Q: The target is the archaeal regulatory protein ArsR: MENASLDKIVRILTDNYAIKILAATNKEEKSAIQLSQELEVPIAACYRRLHMLEKAGLIDAYEKITPKGKKMRYYMSKIKRAHIKIEDNTLIVELLFSNGNKKKYNGKIVAG

The starting nanobody, numbered sequentially along its chain, is: EVQLVESGGGLVQAGGSLRLSCVASGITLSDQALAWYRQPPGNERDWVATIYKDDTDYADSVKGRFTVSRDNAKNTLYLQMNSLEPEDTATYYCWDYFAKIWGQGTLVTVSS

A: All structures and binding outcomes here are predictions, with no affinity measurements behind them.

Q: What happens with Ala33Ile in the binder's CDR1 and Thr50Val in CDR2?

A: The pair is computed to be strongly unfavorable, so the starting design remains the current lead. Binder Ala33 rests against target Tyr47, and Thr50 against target Ala44, but the mutant cannot be placed reliably. Added bulk at 33 or the lost hydroxyl at 50 could be responsible; their effects are not separated.

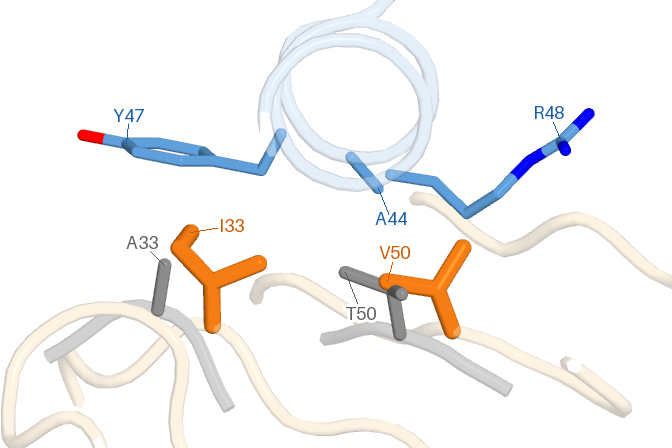
Ala33Ile and Thr50Val near target Ala44, Tyr47 and Arg48, with old side chains gray, new ones orange and target residues blue. Throughout, dashed lines are the polar contacts of just the one model drawn; the text counts only contacts that most of the models share.

Q: What about Asp55Ser in CDR2?

A: This substitution is computed to be favorable, and the mutant becomes the current lead. Serine keeps aspartate's hydrogen bonds to the target backbone at Ile43 and Ala44, though it gives up packing against Ile43. Binder Asp57 also gains contact with target Ala45. A small, neutral hydroxyl group may suit this stretch of backbone better than a charge.

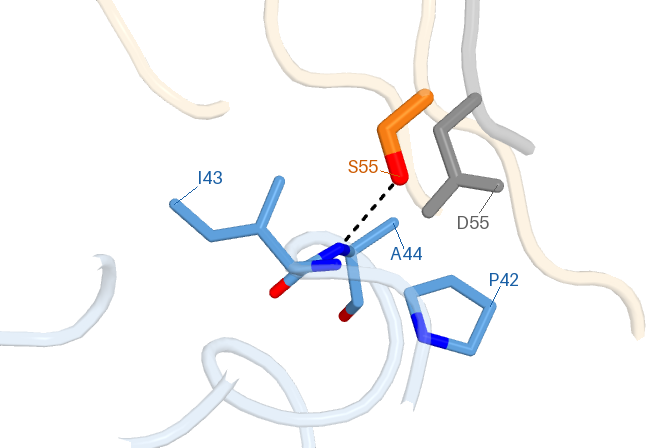
Asp55Ser beside target Pro42, Ile43 and Ala44.

Q: How does Tyr52Val, in the same loop, fare?

A: It is computed to be unfavorable and is not kept. Like tyrosine, valine touches target Ile43 and Tyr47, and it adds Ala44. Binder Tyr97 gains a backbone hydrogen bond to target Arg73, while Ser55 loses its bond to target Ile43. A short, branched side chain probably fills this space less well than a broad ring.

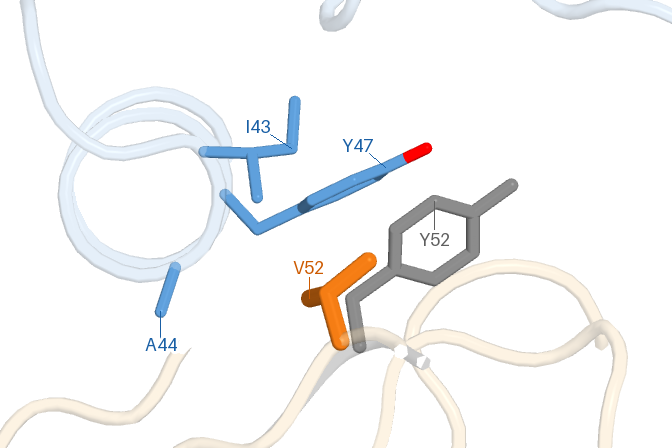
Tyr52Val with target Ile43, Ala44 and Tyr47.

Q: And Asp57Asn, also in CDR2?

A: The change is computed to be very unfavorable, and the current lead stands. Binder Asp57 lies against target Ala44 and Ala45 and forms a salt bridge with Arg49. With asparagine, no dependable binding arrangement emerges. The two side chains are similar in size, which points to the missing negative charge.

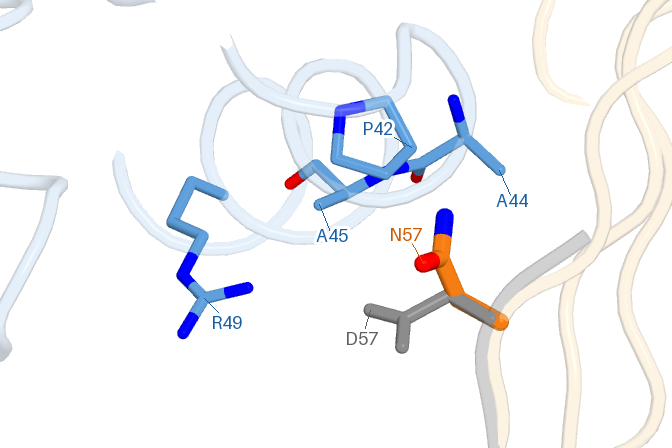
Asp57Asn overlaid on the earlier design's pose, near target Ala44, Ala45 and Arg49.

Q: What does Thr50Arg do in CDR2?

A: Arginine here is computed to be strongly unfavorable, so threonine stays. Binder Thr50 sits against target Ala44, whereas the mutant's position on the target is uncertain. A long, positive side chain may crowd this spot and be repelled by nearby target Arg48.

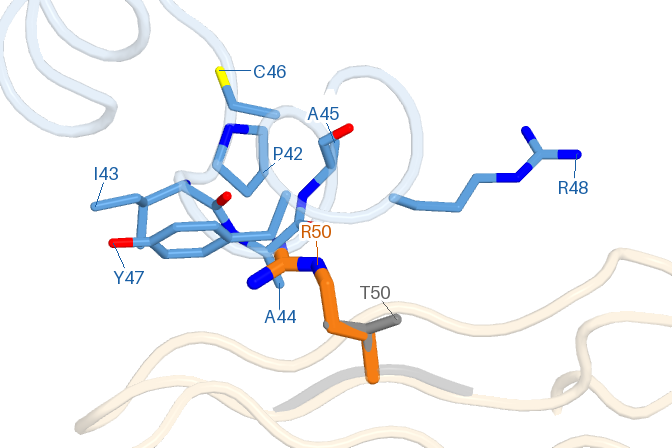
Thr50Arg superimposed on the earlier design's pose, beside target Pro42 through Arg48.

Q: What comes of Tyr52Phe?

A: The effect is computed to be about neutral, and the current lead keeps tyrosine. Either ring lies against target Ile43 and Tyr47. Since phenylalanine lacks only the hydroxyl, and valine does worse, the ring seems to be the useful part.

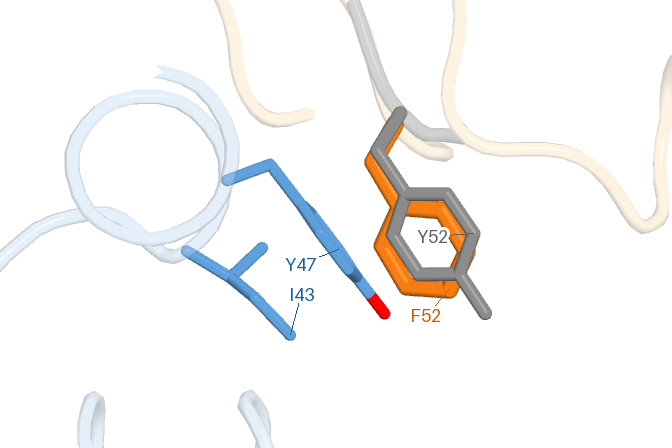
Tyr52Phe with target Ile43 and Tyr47.

Q: In CDR3, what about Phe98Gln together with Lys100Arg?

A: Together they are computed to be favorable, and both enter the current lead. Binder Phe98 leans on target Tyr47 and Arg73; glutamine still packs against Tyr47, adds a hydrogen bond to it, and makes a backbone hydrogen bond to Arg73. Binder Arg100 preserves lysine's salt bridge with target Glu54 and lies against Arg73 despite their like charges.

Binder Tyr97 also gains a backbone hydrogen bond to target Arg73, while Ser55 loses its bond to target Ile43. The added CDR3 hydrogen bonding may explain the gain, but neither substitution can be credited alone.

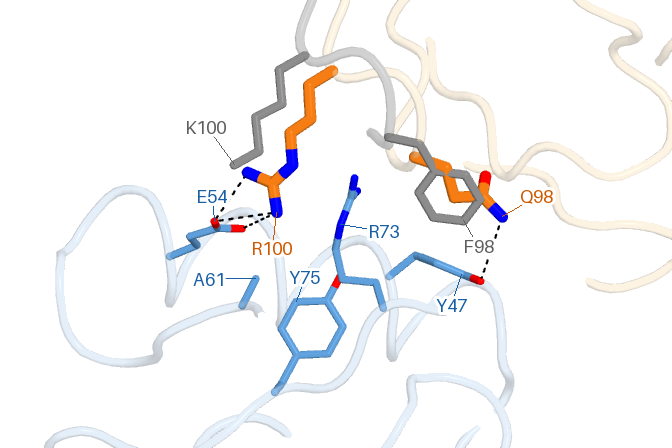
Phe98Gln and Lys100Arg among target Tyr47, Glu54, Arg73 and Tyr75.

Q: Back in CDR2, how does Tyr52Asp compare?

A: It is computed to be unfavorable by a wide margin and is dropped. Aspartate still touches target Ile43 and Tyr47, but binder Tyr97 and Gln98 lose their backbone hydrogen bonds to target Arg73. Putting a charge against this largely nonpolar patch is probably costly, and the disturbance appears to reach CDR3.

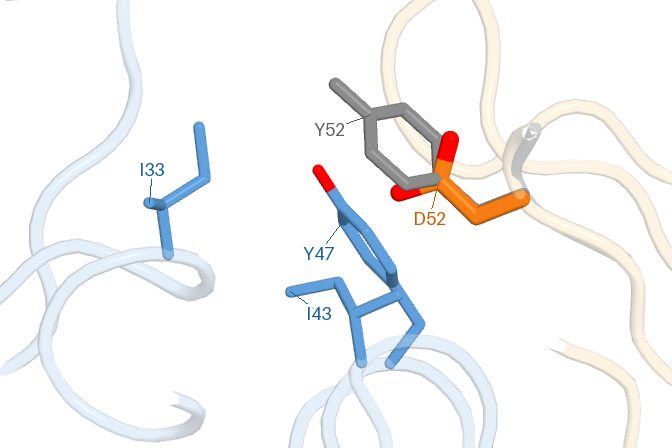
Tyr52Asp near target Ile33, Ile43 and Tyr47.

Q: What is the result of Arg100Gly in CDR3?

A: This mutant is computed to be unfavorable, so arginine remains. Glycine has no lasting contact with the target, giving up the Glu54 salt bridge and the packing against Arg73. Binder Tyr97 and Gln98 lose their backbone bonds to Arg73 too, although framework Tyr37 gains contact with target His51. Arginine may both supply a charge pair and steady the loop.

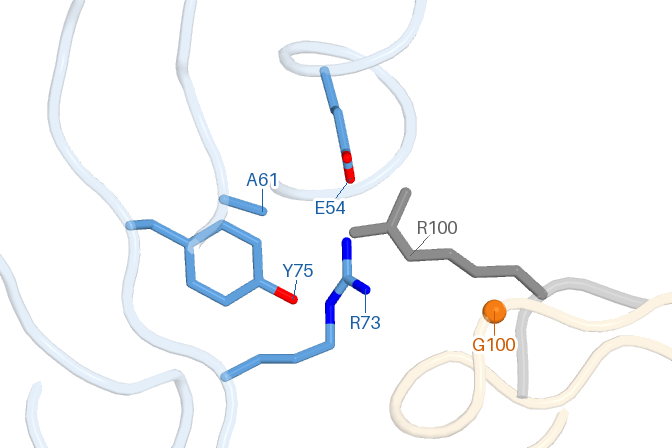
Arg100Gly with target Glu54, Ala61, Arg73 and Tyr75.

Q: And Asp57Gln in CDR2?

A: Glutamine is computed to be unfavorable and is not adopted. It keeps contact with target Ala45, loses Ala44, and replaces the salt bridge to Arg49 with a hydrogen bond. That neutral link seems only a partial substitute, though glutamine's longer reach may explain why it costs less than asparagine.

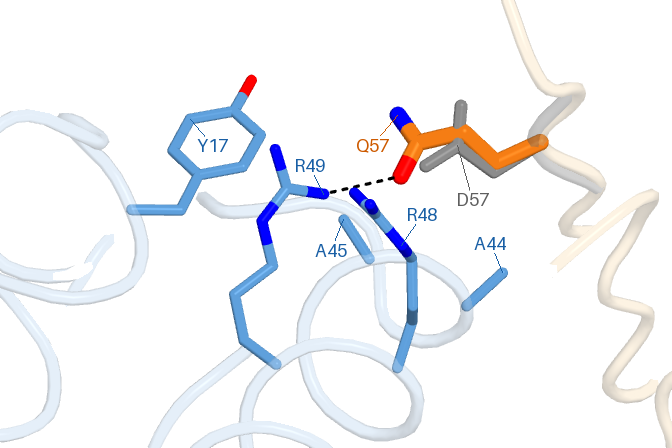
Asp57Gln beside target Ala44, Ala45, Arg48 and Arg49.

Q: What about Asp57Glu?

A: This one is computed to be favorable and joins the current lead. Glutamate also keeps target Ala45 and loses Ala44, but it preserves the salt bridge with Arg49. The contrast with similarly sized glutamine suggests that charge matters. The contacts do not explain its advantage over aspartate, though extra length might allow better geometry.

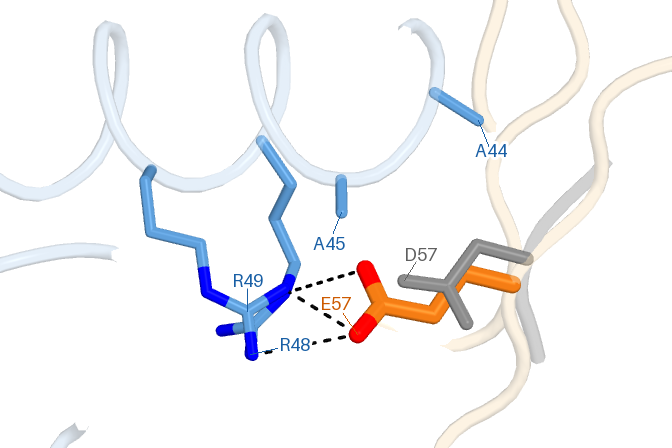
Asp57Glu beside target Ala44, Ala45, Arg48 and Arg49.

Q: How do Ser55Met in CDR2 and Arg100Asp in CDR3 fare together?

A: The combination is computed to be highly unfavorable, and neither is kept. Methionine trades serine's packing and backbone hydrogen bond at target Ala44 for contact with Ile43. Aspartate loses arginine's salt bridge to target Glu54 and only grazes Arg73. Binder Tyr97 and Gln98 lose their backbone bonds to Arg73, while Tyr37 gains a hydrogen bond to target His51. Repulsion from Glu54 is plausible, but either substitution could drive the loss.

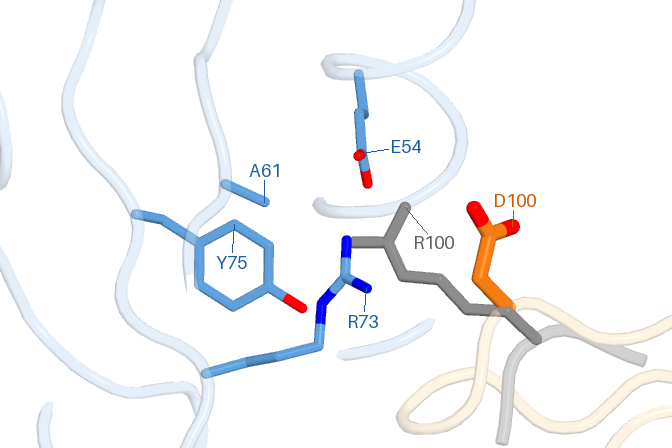
Arg100Asp near target Glu54, Ala61, Arg73 and Tyr75.

Q: What if Tyr52Val is paired with Ser55Ala?

A: That mutant is computed to be unfavorable, leaving the current lead in place. Valine again touches target Ala44 as well as Ile43 and Tyr47. Alanine lacks serine's hydroxyl for bonding to the Ala44 backbone and merely brushes Ile43 and Ala44. Binder Gln98 also loses its hydrogen bond to target Tyr47. Valine is already unfavorable alone in an earlier lead, so alanine's share is unclear.

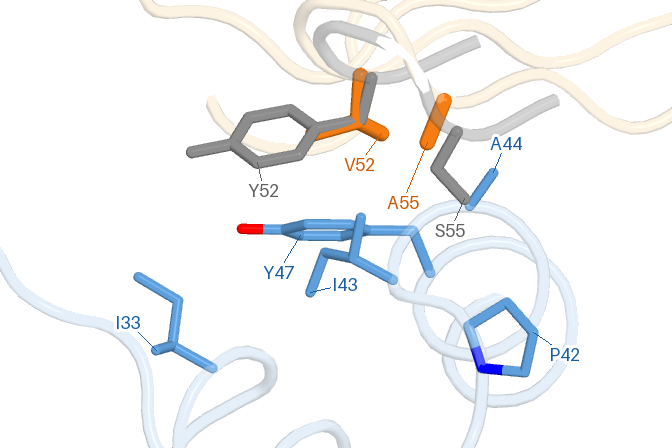
Tyr52Val and Ser55Ala with target Ile43, Ala44 and Tyr47.

Q: What does Tyr52Lys give?

A: Lysine is computed to be strongly unfavorable, and tyrosine stays. In place of the ring's packing against target Ile43 and Tyr47, there is no reliably modelled complex. Taken with aspartate, this suggests that the patch tolerates neither charge.

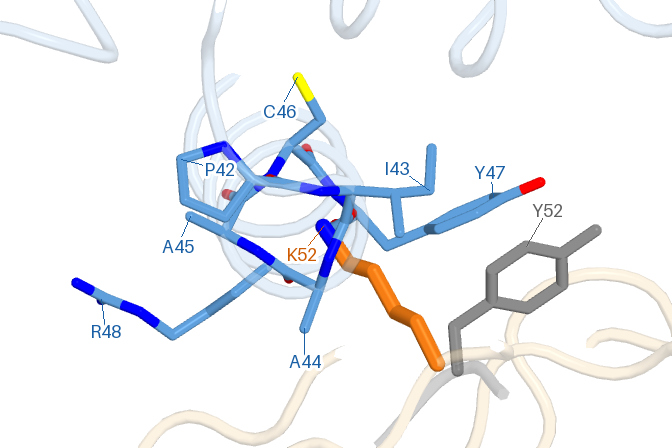
Tyr52Lys overlaid on the earlier design's pose, beside target Pro42 through Arg48.

Q: And Glu57Val in CDR2?

A: The substitution is computed to be very unfavorable and is set aside. Glutamate touches target Ala45 and pairs with Arg49, while the valine mutant has no convincing placement. Valine's side chain offers neither a charge nor a hydrogen bond, consistent with Arg49 favoring an acidic partner.

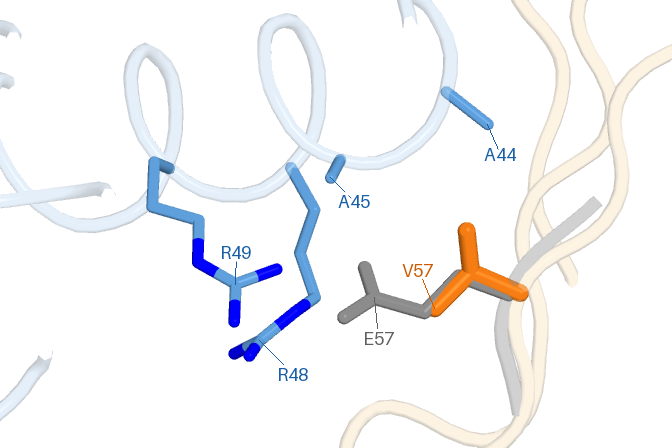
Glu57Val superimposed on the earlier design's pose, near target Ala45, Arg48 and Arg49.

Q: How does Arg100Gly behave now that the binder carries Glu57?

A: It is again computed to be unfavorable, so Arg100 is retained. Arginine's contacts with target Glu54 and Arg73 disappear, as do the backbone bonds from binder Tyr97 and Gln98 to Arg73. The change in CDR2 apparently does not make up for this loss in CDR3.

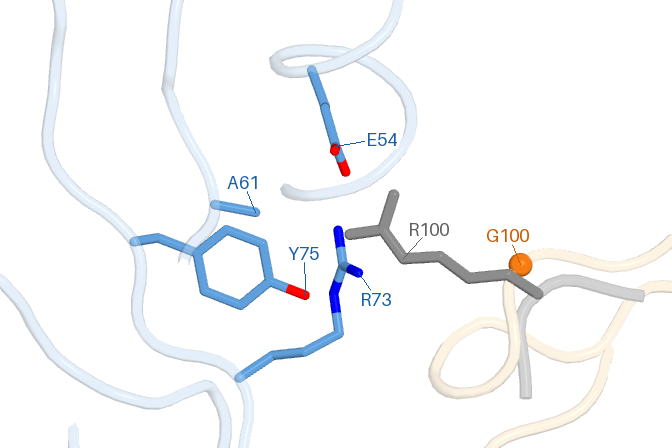
Arg100Gly with target Glu54, Ala61, Arg73 and Tyr75.

Q: Which design comes out best overall?

A: The one carrying Ser55, Glu57, Gln98 and Arg100 is computed to be far more favorable than the start, with a confidently predicted interface.

Its sequence is: EVQLVESGGGLVQAGGSLRLSCVASGITLSDQALAWYRQPPGNERDWVATIYKDSTEYADSVKGRFTVSRDNAKNTLYLQMNSLEPEDTATYYCWDYQARIWGQGTLVTVSS

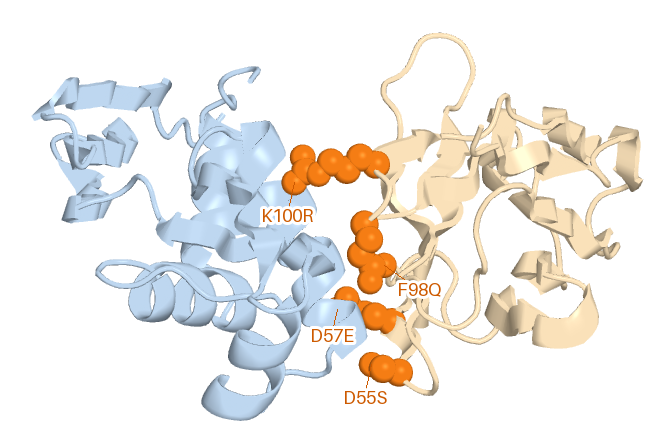
The whole final complex, with the target pale blue, the binder pale orange and side chains that differ from the start as orange spheres.

Q: What does this target want from a binder?

A: In CDR2, the predictions favor an aromatic ring at 52 against target Ile43 and Tyr47, a small hydrogen-bond donor at 55 for the Ala44 backbone, and an acid at 57, preferably glutamate, for Arg49. In CDR3, they favor Gln98 together with Arg100, which engage target Tyr47, Glu54 and Arg73.

The modelled interface also uses binder positions not varied here: Tyr97 against target Tyr47, Arg48 and His51; Tyr37 and Trp95 against target His51; Trp47 against target Arg48; and Glu44 paired with target Lys8.

The predictions argue against a charge or valine at binder position 52, a neutral residue at 57, glycine at 100 and arginine at 50. Ile33 with Val50, and Met55 with Asp100, are disfavored as pairs, with their individual effects unresolved.